# Tuning a helical minibinder against an Actinoplanes anti-sigma factor antagonist

The target, an anti-sigma factor antagonist from Actinoplanes: MNTYAVAQDDDLDALVVTPLADLDRDVAEEIRPALMSAAGAGRDVVVDLHAVHLIDSAGLGLLVRAHREAKRHGAQLSLAEPSRFVQTVLHTMRLDGVFSVVGSRSGPG

The starting binder, 79 residues in three helices: PTPEQFEEDRKAFAPVAGEYLEIVLEIAKLSDQIEELVTKGADPALVKKLTKELKKAEAKGDKIEEKTGKPLFEHIKNN

Co-folded model of the target and the binder:
């Protein structure tokens, strides 16, 4: 039943939406109300992709919508932990400049 | 997949990536329009028409995924 989680991250000062399954059409529709609500809240939003290995056209469309919604409210939508496949799809479509990546494991830690 | 196979799959997708992007943007646009109309409780006939257009755009995306990105997308989908 739970195909995603929502939490506040005090370190990022952001709302974190975490899909727990691949972002296909069905999962995107399940997540849509929570993600769009978070994007419209006027705070930065992070979509944590650590459990996501596939994003199809519907999933990508949802991310574009959420990015636009966050921007309309003066906030940023970022992606955390995208897989190699997800990064390659975004880069080949020239969307890697649209979505910021946060939570890189190349940090000081 | 090996780095070599992954690069071959990426090269097969690259020529249609622009078309796929346009489809993704159309899906986003139609989805926004439908949600706005539904929220206002407006014009059920227009909502139905735009929903049909949304399904057409999704089908175009599916075709690209199957024809030119199948190994890349199929591998992920079957995890």
């Amino acid at each position: 039943m739970n195909t995603y989680a929502v939490a506040q991250d005090d370190d990022l000062d952001a709302l974190v939406v975490t899909p727990l399954a691949d972002l296909d059409r069905d999962v995107a529709e399940e997540i849509r109300p929570a993600l769009m609500s978070a994007a419209g809240a006027g705070r930065d939003v992070v979509v944590d992709l650590h459990a996501v290995h596939l994003i199809d056209s519907a999933g990508l469309g949802l991310l574009v919508r959420a990015h636009r919604e966050a921007k309309r409210h003066g906030a940023q939508l970022s992606l955390a932990e995208p897989s190699r496949f997800v990064q390659t799809v975004l880069h080949t479509m020239r969307l890697d400049g649209v979505f910021s990546v946060v939570g890189s494991r190349s940090g000081p830690g | 997949p090996t780095p070599e196979q992954f690069e071959e799959d990426r090269k097969a997708f690259a020529p249609v990536a622009g078309e796929y992007l346009e489809i993704v943007l159309e899906i986003a646009k139609l989805s926004d329009q439908i949600e706005e109309l539904v929220t206002k409780g407006a014009d059920p006939a227009l909502v139905k028409k735009l929903t049909k257009e949304l399904k057409k755009a999704e089908a175009k995306g599916d075709k690209i995924e199957e024809k030119t990105g199948k190994p890349l997308f199929e591998h992920i989908k079957n995890n």

The binder's second helix lay across target Ser57, Leu60, Gly61, Val64 and Met93, while its first and third helices covered a patch around target Phe85, Thr88, Val89 and Thr92. Acidic binder side chains paired with target Arg25, Arg32 and Arg65. All structures and binding outcomes here are predictions, with no experimental measurements behind them. Every replacement was made in the binder, starting from the best design so far, called the parent sequence.

## Round 1: Tyr20 to Leu

Tyr20, on the second helix, hydrogen-bonded to the backbone of target Ser57 and packed against Ser57, Leu60 and Met93. Compared with the parent sequence, Leu here was predicted to reduce affinity.

Leu20 reached only target Met93, and binder Phe13, Leu21 and Leu25 also lost packing. Leucine is shorter and has no hydroxyl, so it probably failed both to fill the site and to anchor the helix.

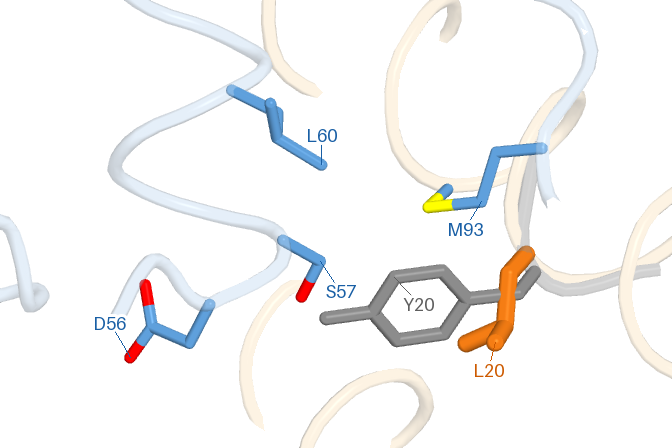
Binder Tyr20 (gray) to Leu (orange), with target Asp56, Ser57, Leu60 and Met93 in blue. Dashes in these pictures mark polar contacts in a single prediction; the text goes by what most predictions agree on, which may be fewer bonds.

## Round 2: Glu58 to Arg, Lys77 to Arg

On the third helix, Glu58 formed a salt bridge with target Arg25, while Lys77 had no lasting contact. The pair of replacements was computed to be strongly unfavorable for binding.

The binder could no longer be placed reliably on the target. A positive charge facing Arg25 was the obvious suspect, although neither replacement was tried alone.

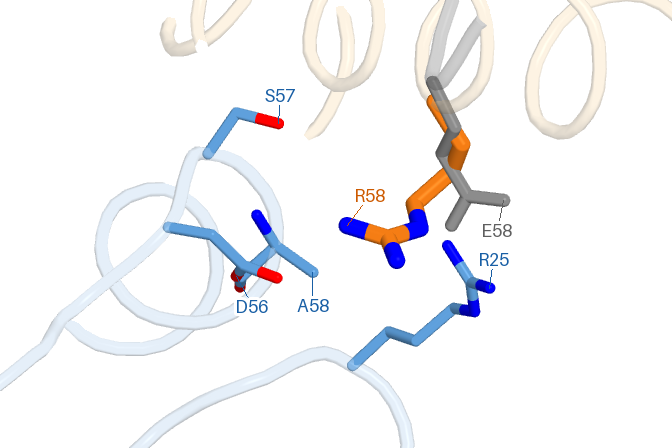
Glu58 to Arg, with target Arg25, Asp56, Ser57 and Ala58.

## Round 3: Tyr20 to Arg

Arg replaced the ring that lay against target Ser57, Leu60 and Met93. Set against the parent sequence, predicted binding was far worse.

No dependable bound arrangement emerged. Arginine has length and hydrogen-bond donors, but burying its charge beside leucine and methionine was probably too costly.

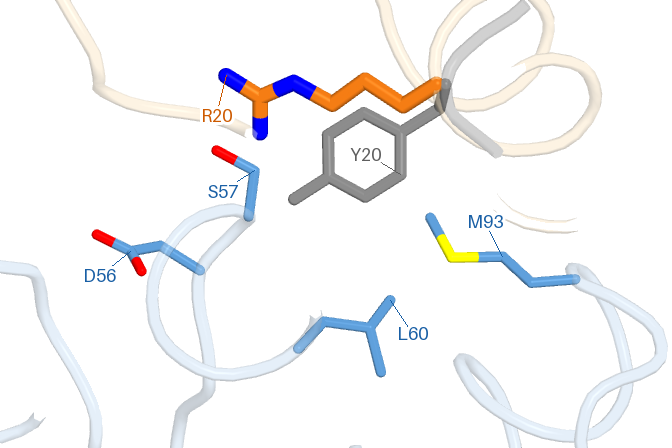
Tyr20 to Arg, with target Ser57, Leu60 and Met93.

## Round 4: Pro1 to Lys, Arg10 to Lys, Phe73 to Met

The N-terminal Pro1 touched target Phe85, Arg10 on the first helix touched target Thr88, and Phe73 on the third touched target Val89. For this binder, the combination was predicted to be roughly binding-neutral, and it was not kept.

Lys1 made no persistent contact, Lys10 hydrogen-bonded to target His91, and Met73 settled against target Leu54 and Phe85. Gains and losses may have cancelled, or these positions may simply have tolerated the changes.

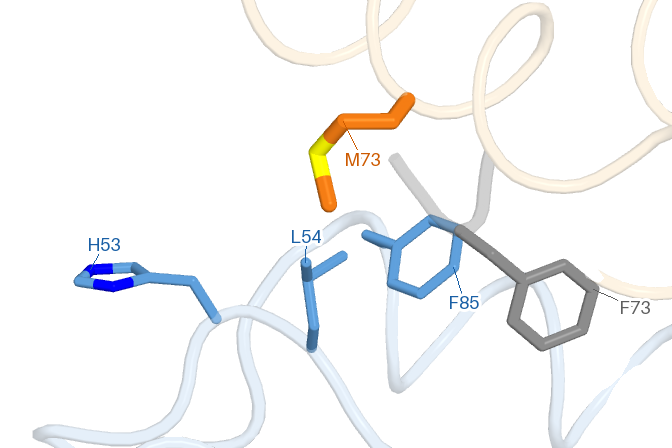
Phe73 to Met, with the old binder overlaid on the new pose beside target His53, Leu54 and Phe85.

## Round 5: Tyr20 to Ile, Leu21 to Val, Leu25 to Met

Along the second helix, Tyr20 held the target's Ser57 backbone, Leu21 met target Met93 and Leu95, and Leu25 met target Val64. Together the replacements were predicted to reduce affinity sharply.

Met25 kept its partner, but Ile20 and Val21 touched only target Met93. Shrinking two neighbors and removing the hydrogen bond probably hollowed out the middle of the interface.

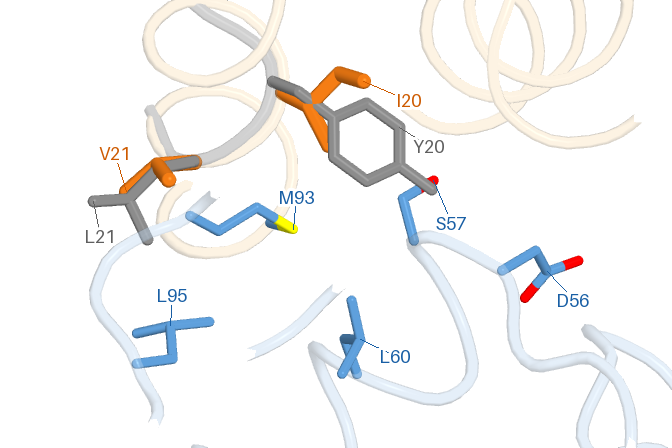
Tyr20 to Ile and Leu21 to Val, with target Ser57, Leu60, Met93 and Leu95.

## Round 6: Glu35 to Asp, Thr39 to Ser, Ile76 to Thr

On the second helix, Glu35 bridged target Arg32 and Arg65, and Thr39 had no regular partner. Ile76, on the third, packed against target His53, Leu54 and Phe85. The modelled effect on binding was favorable, and this became the parent sequence.

Asp35 kept the salt bridges, Ser39 stayed out of the interface, and Thr76 retained only Phe85. Binder Arg10 and Phe73 gained packing on target Thr92 and Phe85, respectively. A subtle reseating may have helped, but the contacts did not show which replacement was responsible.

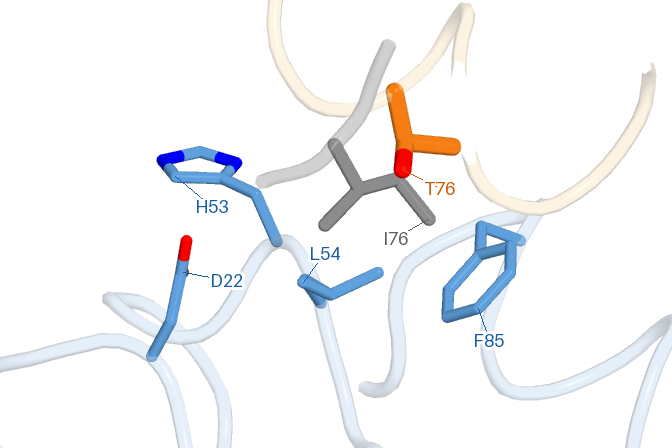
Ile76 to Thr, with target His53, Leu54 and Phe85.

## Round 7: Phe6 to Tyr, Asp35 to Trp, Thr76 to Trp

Phe6, on the first helix, rested on target Arg84 and Phe85. Asp35 paired with target Arg32 and Arg65, and Thr76 touched target Phe85. Relative to the parent sequence, computed binding was much worse.

Tyr6 kept only Arg84, Trp35 leaned on target Arg32 and Pro33, and Trp76 on target Arg84 and Phe85. Losing the salt bridges was a plausible cause, though the added bulk could have contributed.

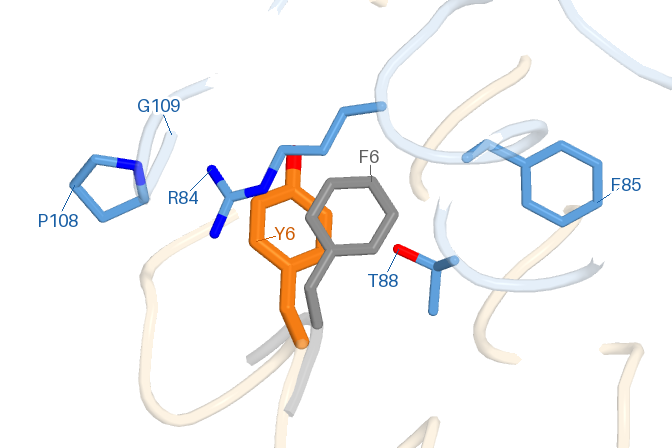
Phe6 to Tyr, with target Arg84, Phe85 and Thr88.

## Round 8: Phe73 to His

In this parent sequence, Phe73 lay against target Leu54 and Phe85. Replacing it with His was predicted to hinder binding.

His73 touched the same residues, so the contacts alone gave no explanation. Since Met had been tolerated within round 4, the likeliest reading was that this greasy patch preferred a nonpolar side chain to a polar ring.

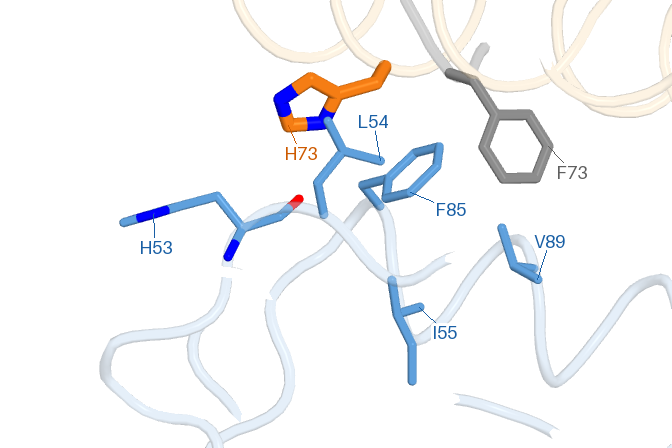
Phe73 to His, with target Leu54, Phe85 and Val89.

## Round 9: Tyr20 to Ile, Ser31 to Gln, Asn79 to Ile

Tyr20 sat against target Ser57, Leu60 and Met93, Ser31 farther along the helix touched target Arg65, and the terminal Asn79 had no stable contact. These replacements were expected to reduce affinity greatly.

The binder's placement became too uncertain to read contacts from. Losing Tyr20 fitted the earlier results, but the other changes could not be cleared.

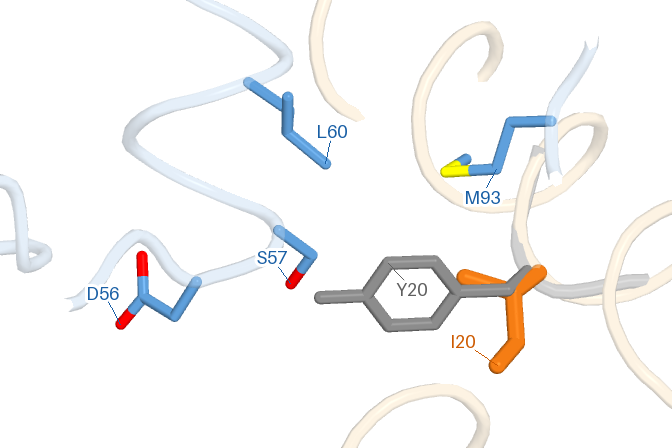
Tyr20 to Ile, with target Ser57, Leu60 and Met93.

## Round 10: Leu72 to Thr

Leu72, on the third helix, packed against target Phe85 and Thr88. Thr in its place was computed to be unfavorable for binding.

Thr72 touched target Leu54 and Phe85, while binder Lys70 and Pro71 picked up target Asp56 and Val89, respectively. These new contacts apparently did not make up for a smaller, more polar side chain covering Phe85.

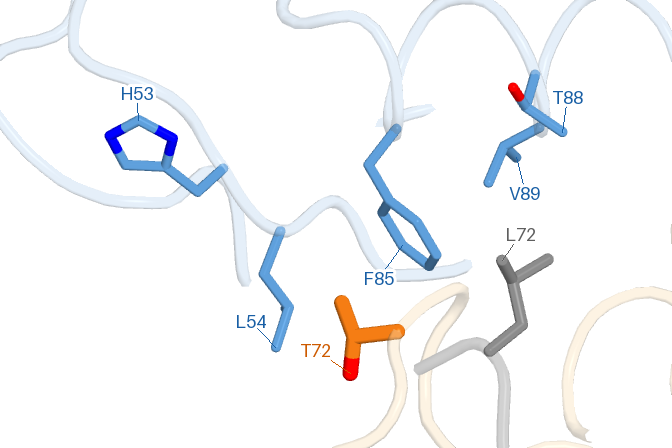
Leu72 to Thr, with target Leu54, Phe85, Thr88 and Val89.

## Round 11: Asp35 to Leu, Thr76 to Tyr

Asp35 bridged target Arg32 and Arg65, and Thr76 met target Phe85. Against the parent sequence, the variant's predicted binding was far worse.

Leu35 only grazed Arg65, Tyr76 stayed on Phe85, and binder Arg10 lost target Thr92. The two target arginines probably needed their acidic partner, but as in round 7, an aromatic arrived at position 76 at the same time.

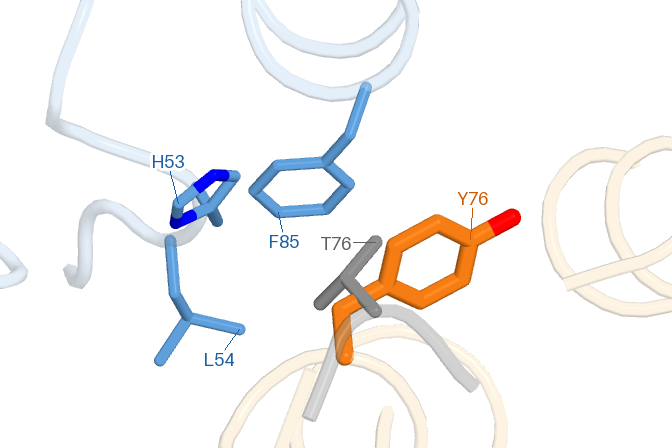
Thr76 to Tyr, with target His53, Leu54 and Phe85.

## Round 12: Phe6 to Ile, Glu58 to Asp, Leu72 to Ser

Phe6 and Leu72 both packed on target Phe85, and Glu58 paired with target Arg25. For this binder, the set was predicted to hinder binding severely.

Asp58 kept the salt bridge, but Ile6 merely brushed target Arg84 and Ser72 hardly reached target Leu54. Binder Phe73 lost Phe85 as well. Uncovering that target ring seemed the most likely cause.

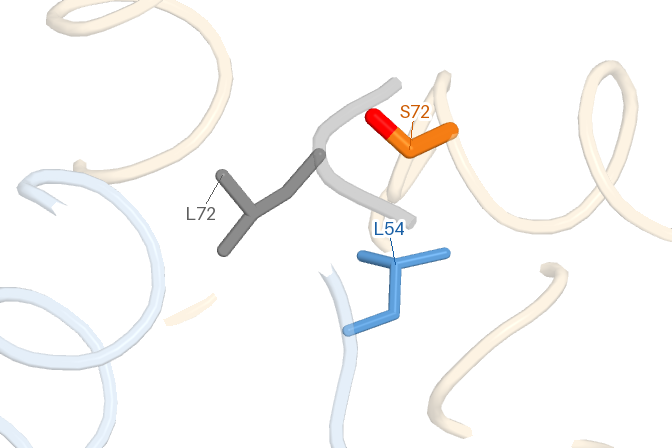
Leu72 to Ser, with the old binder overlaid on the new pose beside target Leu54.

## Round 13: Ile27 to Tyr, Gly69 to Leu

Ile27, on the second helix, touched target Ser57, while Gly69, on the third, made no consistent contact. Compared with the parent sequence, the pair was predicted to enhance affinity, and both were carried forward.

Tyr27 lay on target Ala58 and Leu69 reached target Phe85. Binder Phe13 and Phe73 added target Val89 and His53, respectively, although binder Asp62 lost its salt bridge to target Arg25. The extra packing probably outweighed that loss, and leucine also suits a helix better than glycine. Either replacement could have supplied the gain.

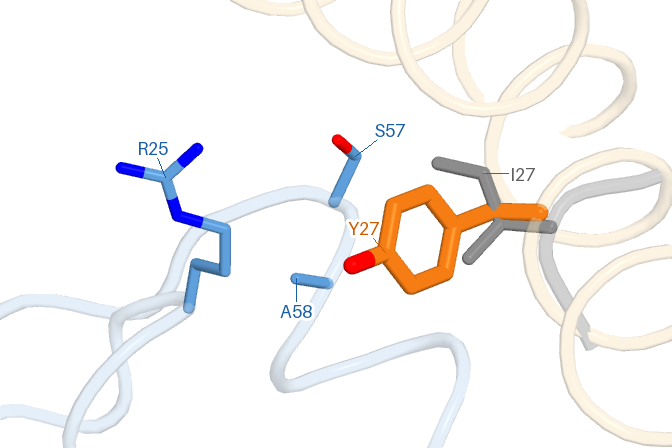
Ile27 to Tyr, with target Arg25, Ser57 and Ala58.

## Round 14: Tyr20 to Met, Tyr27 to Ile

Tyr20 still hydrogen-bonded to target Ser57, and Tyr27 covered target Ala58. The modelled effect of replacing both was unfavorable.

Met20 touched target Ser57 and Met93 but lost Leu60 and the hydrogen bond. Ile27 returned to Ser57, and binder Asp62 regained target Arg25. Methionine was probably an incomplete substitute for Tyr20, though the reversion at 27 may also have cost something.

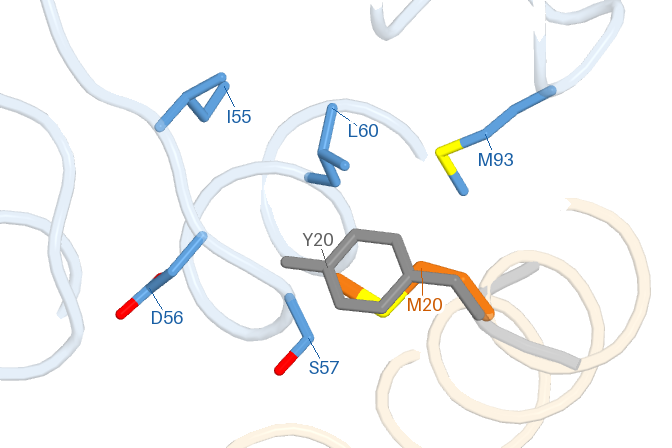
Tyr20 to Met, with target Ser57, Leu60 and Met93.

## Round 15: Thr76 to Ile

By now Thr76 touched only target Arg84. Predicted binding with Ile was better than for the parent sequence, and the replacement was kept.

Ile76 packed on both Arg84 and Phe85 of the target, probably adding nonpolar cover without an aromatic's bulk. This restored the starting residue, suggesting that Thr76 had been a passenger in round 6, although its surroundings had since changed.

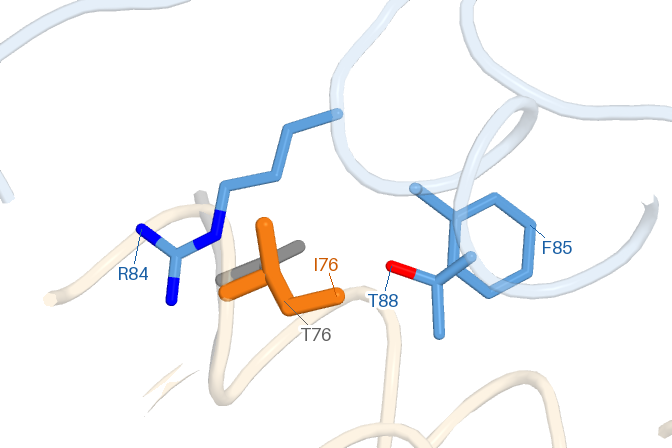
Thr76 to Ile, with target Arg84, Phe85 and Thr88.

## Round 16: Phe13 to Trp, Tyr20 to Gln

Phe13, on the first helix, nestled against target Val89, Thr92 and Met93, while Tyr20 spanned target Ser57, Leu60 and Met93. The two replacements were predicted to hinder binding greatly.

Trp13 kept only Thr92 and Gln20 only Met93. Binder Asp9 lost its salt bridge with target Arg84, and binder Arg10 came close to the like-charged target Arg94. The larger ring may have displaced the first helix, compounding the loss of the tyrosine.

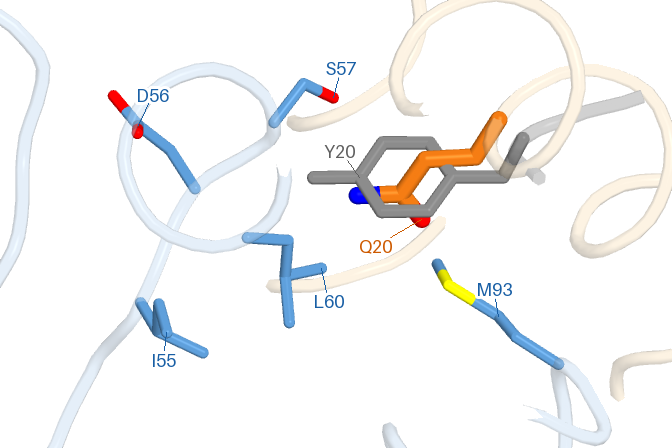
Tyr20 to Gln, with target Ser57, Leu60 and Met93.

## The final design and what the target wants

The best design, from round 15: PTPEQFEEDRKAFAPVAGEYLEIVLEYAKLSDQIDELVSKGADPALVKKLTKELKKAEAKGDKIEEKTLKPLFEHIKNN

It differed from the start by Ile27 to Tyr, Glu35 to Asp, Thr39 to Ser and Gly69 to Leu. Its predicted binding was far better, with a confidently modelled interface.

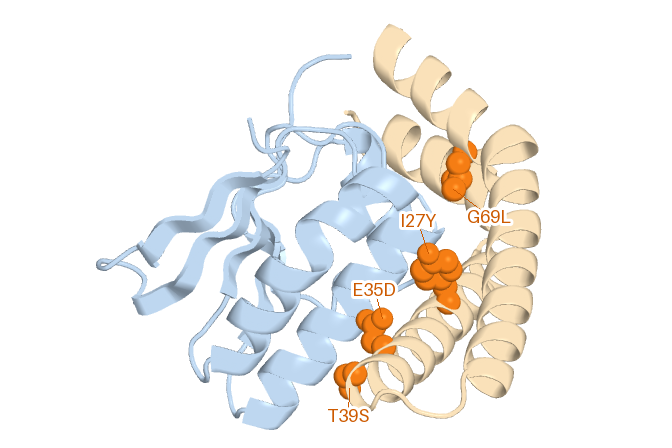
The final complex, with the target pale blue, the binder pale orange and the side chains that differ from the start as orange spheres.

The predictions most consistently favored Tyr at binder position 20, packing on target Leu60 and Met93 and hydrogen-bonding to the Ser57 backbone. Leu and Arg each fared worse alone, as did every combination containing Ile, Met or Gln there. Around it, the best design kept the nonpolar Phe13, Leu21, Val24 and Leu25.

They also favored hydrophobic cover for target Phe85 from binder Leu69, Leu72, Phe73 and Ile76, with single replacements supporting the last three. On the evidence of combined changes only, they favored Tyr27 over target Ala58, an acid at 35 facing target Arg32 and Arg65, and an acid at 58 facing target Arg25.

The predictions argued against replacing Tyr20 or putting polar side chains at 72 and 73. Less certainly, they argued against removing those acids, changing Phe6, or placing Trp at 13 or a large aromatic at 76.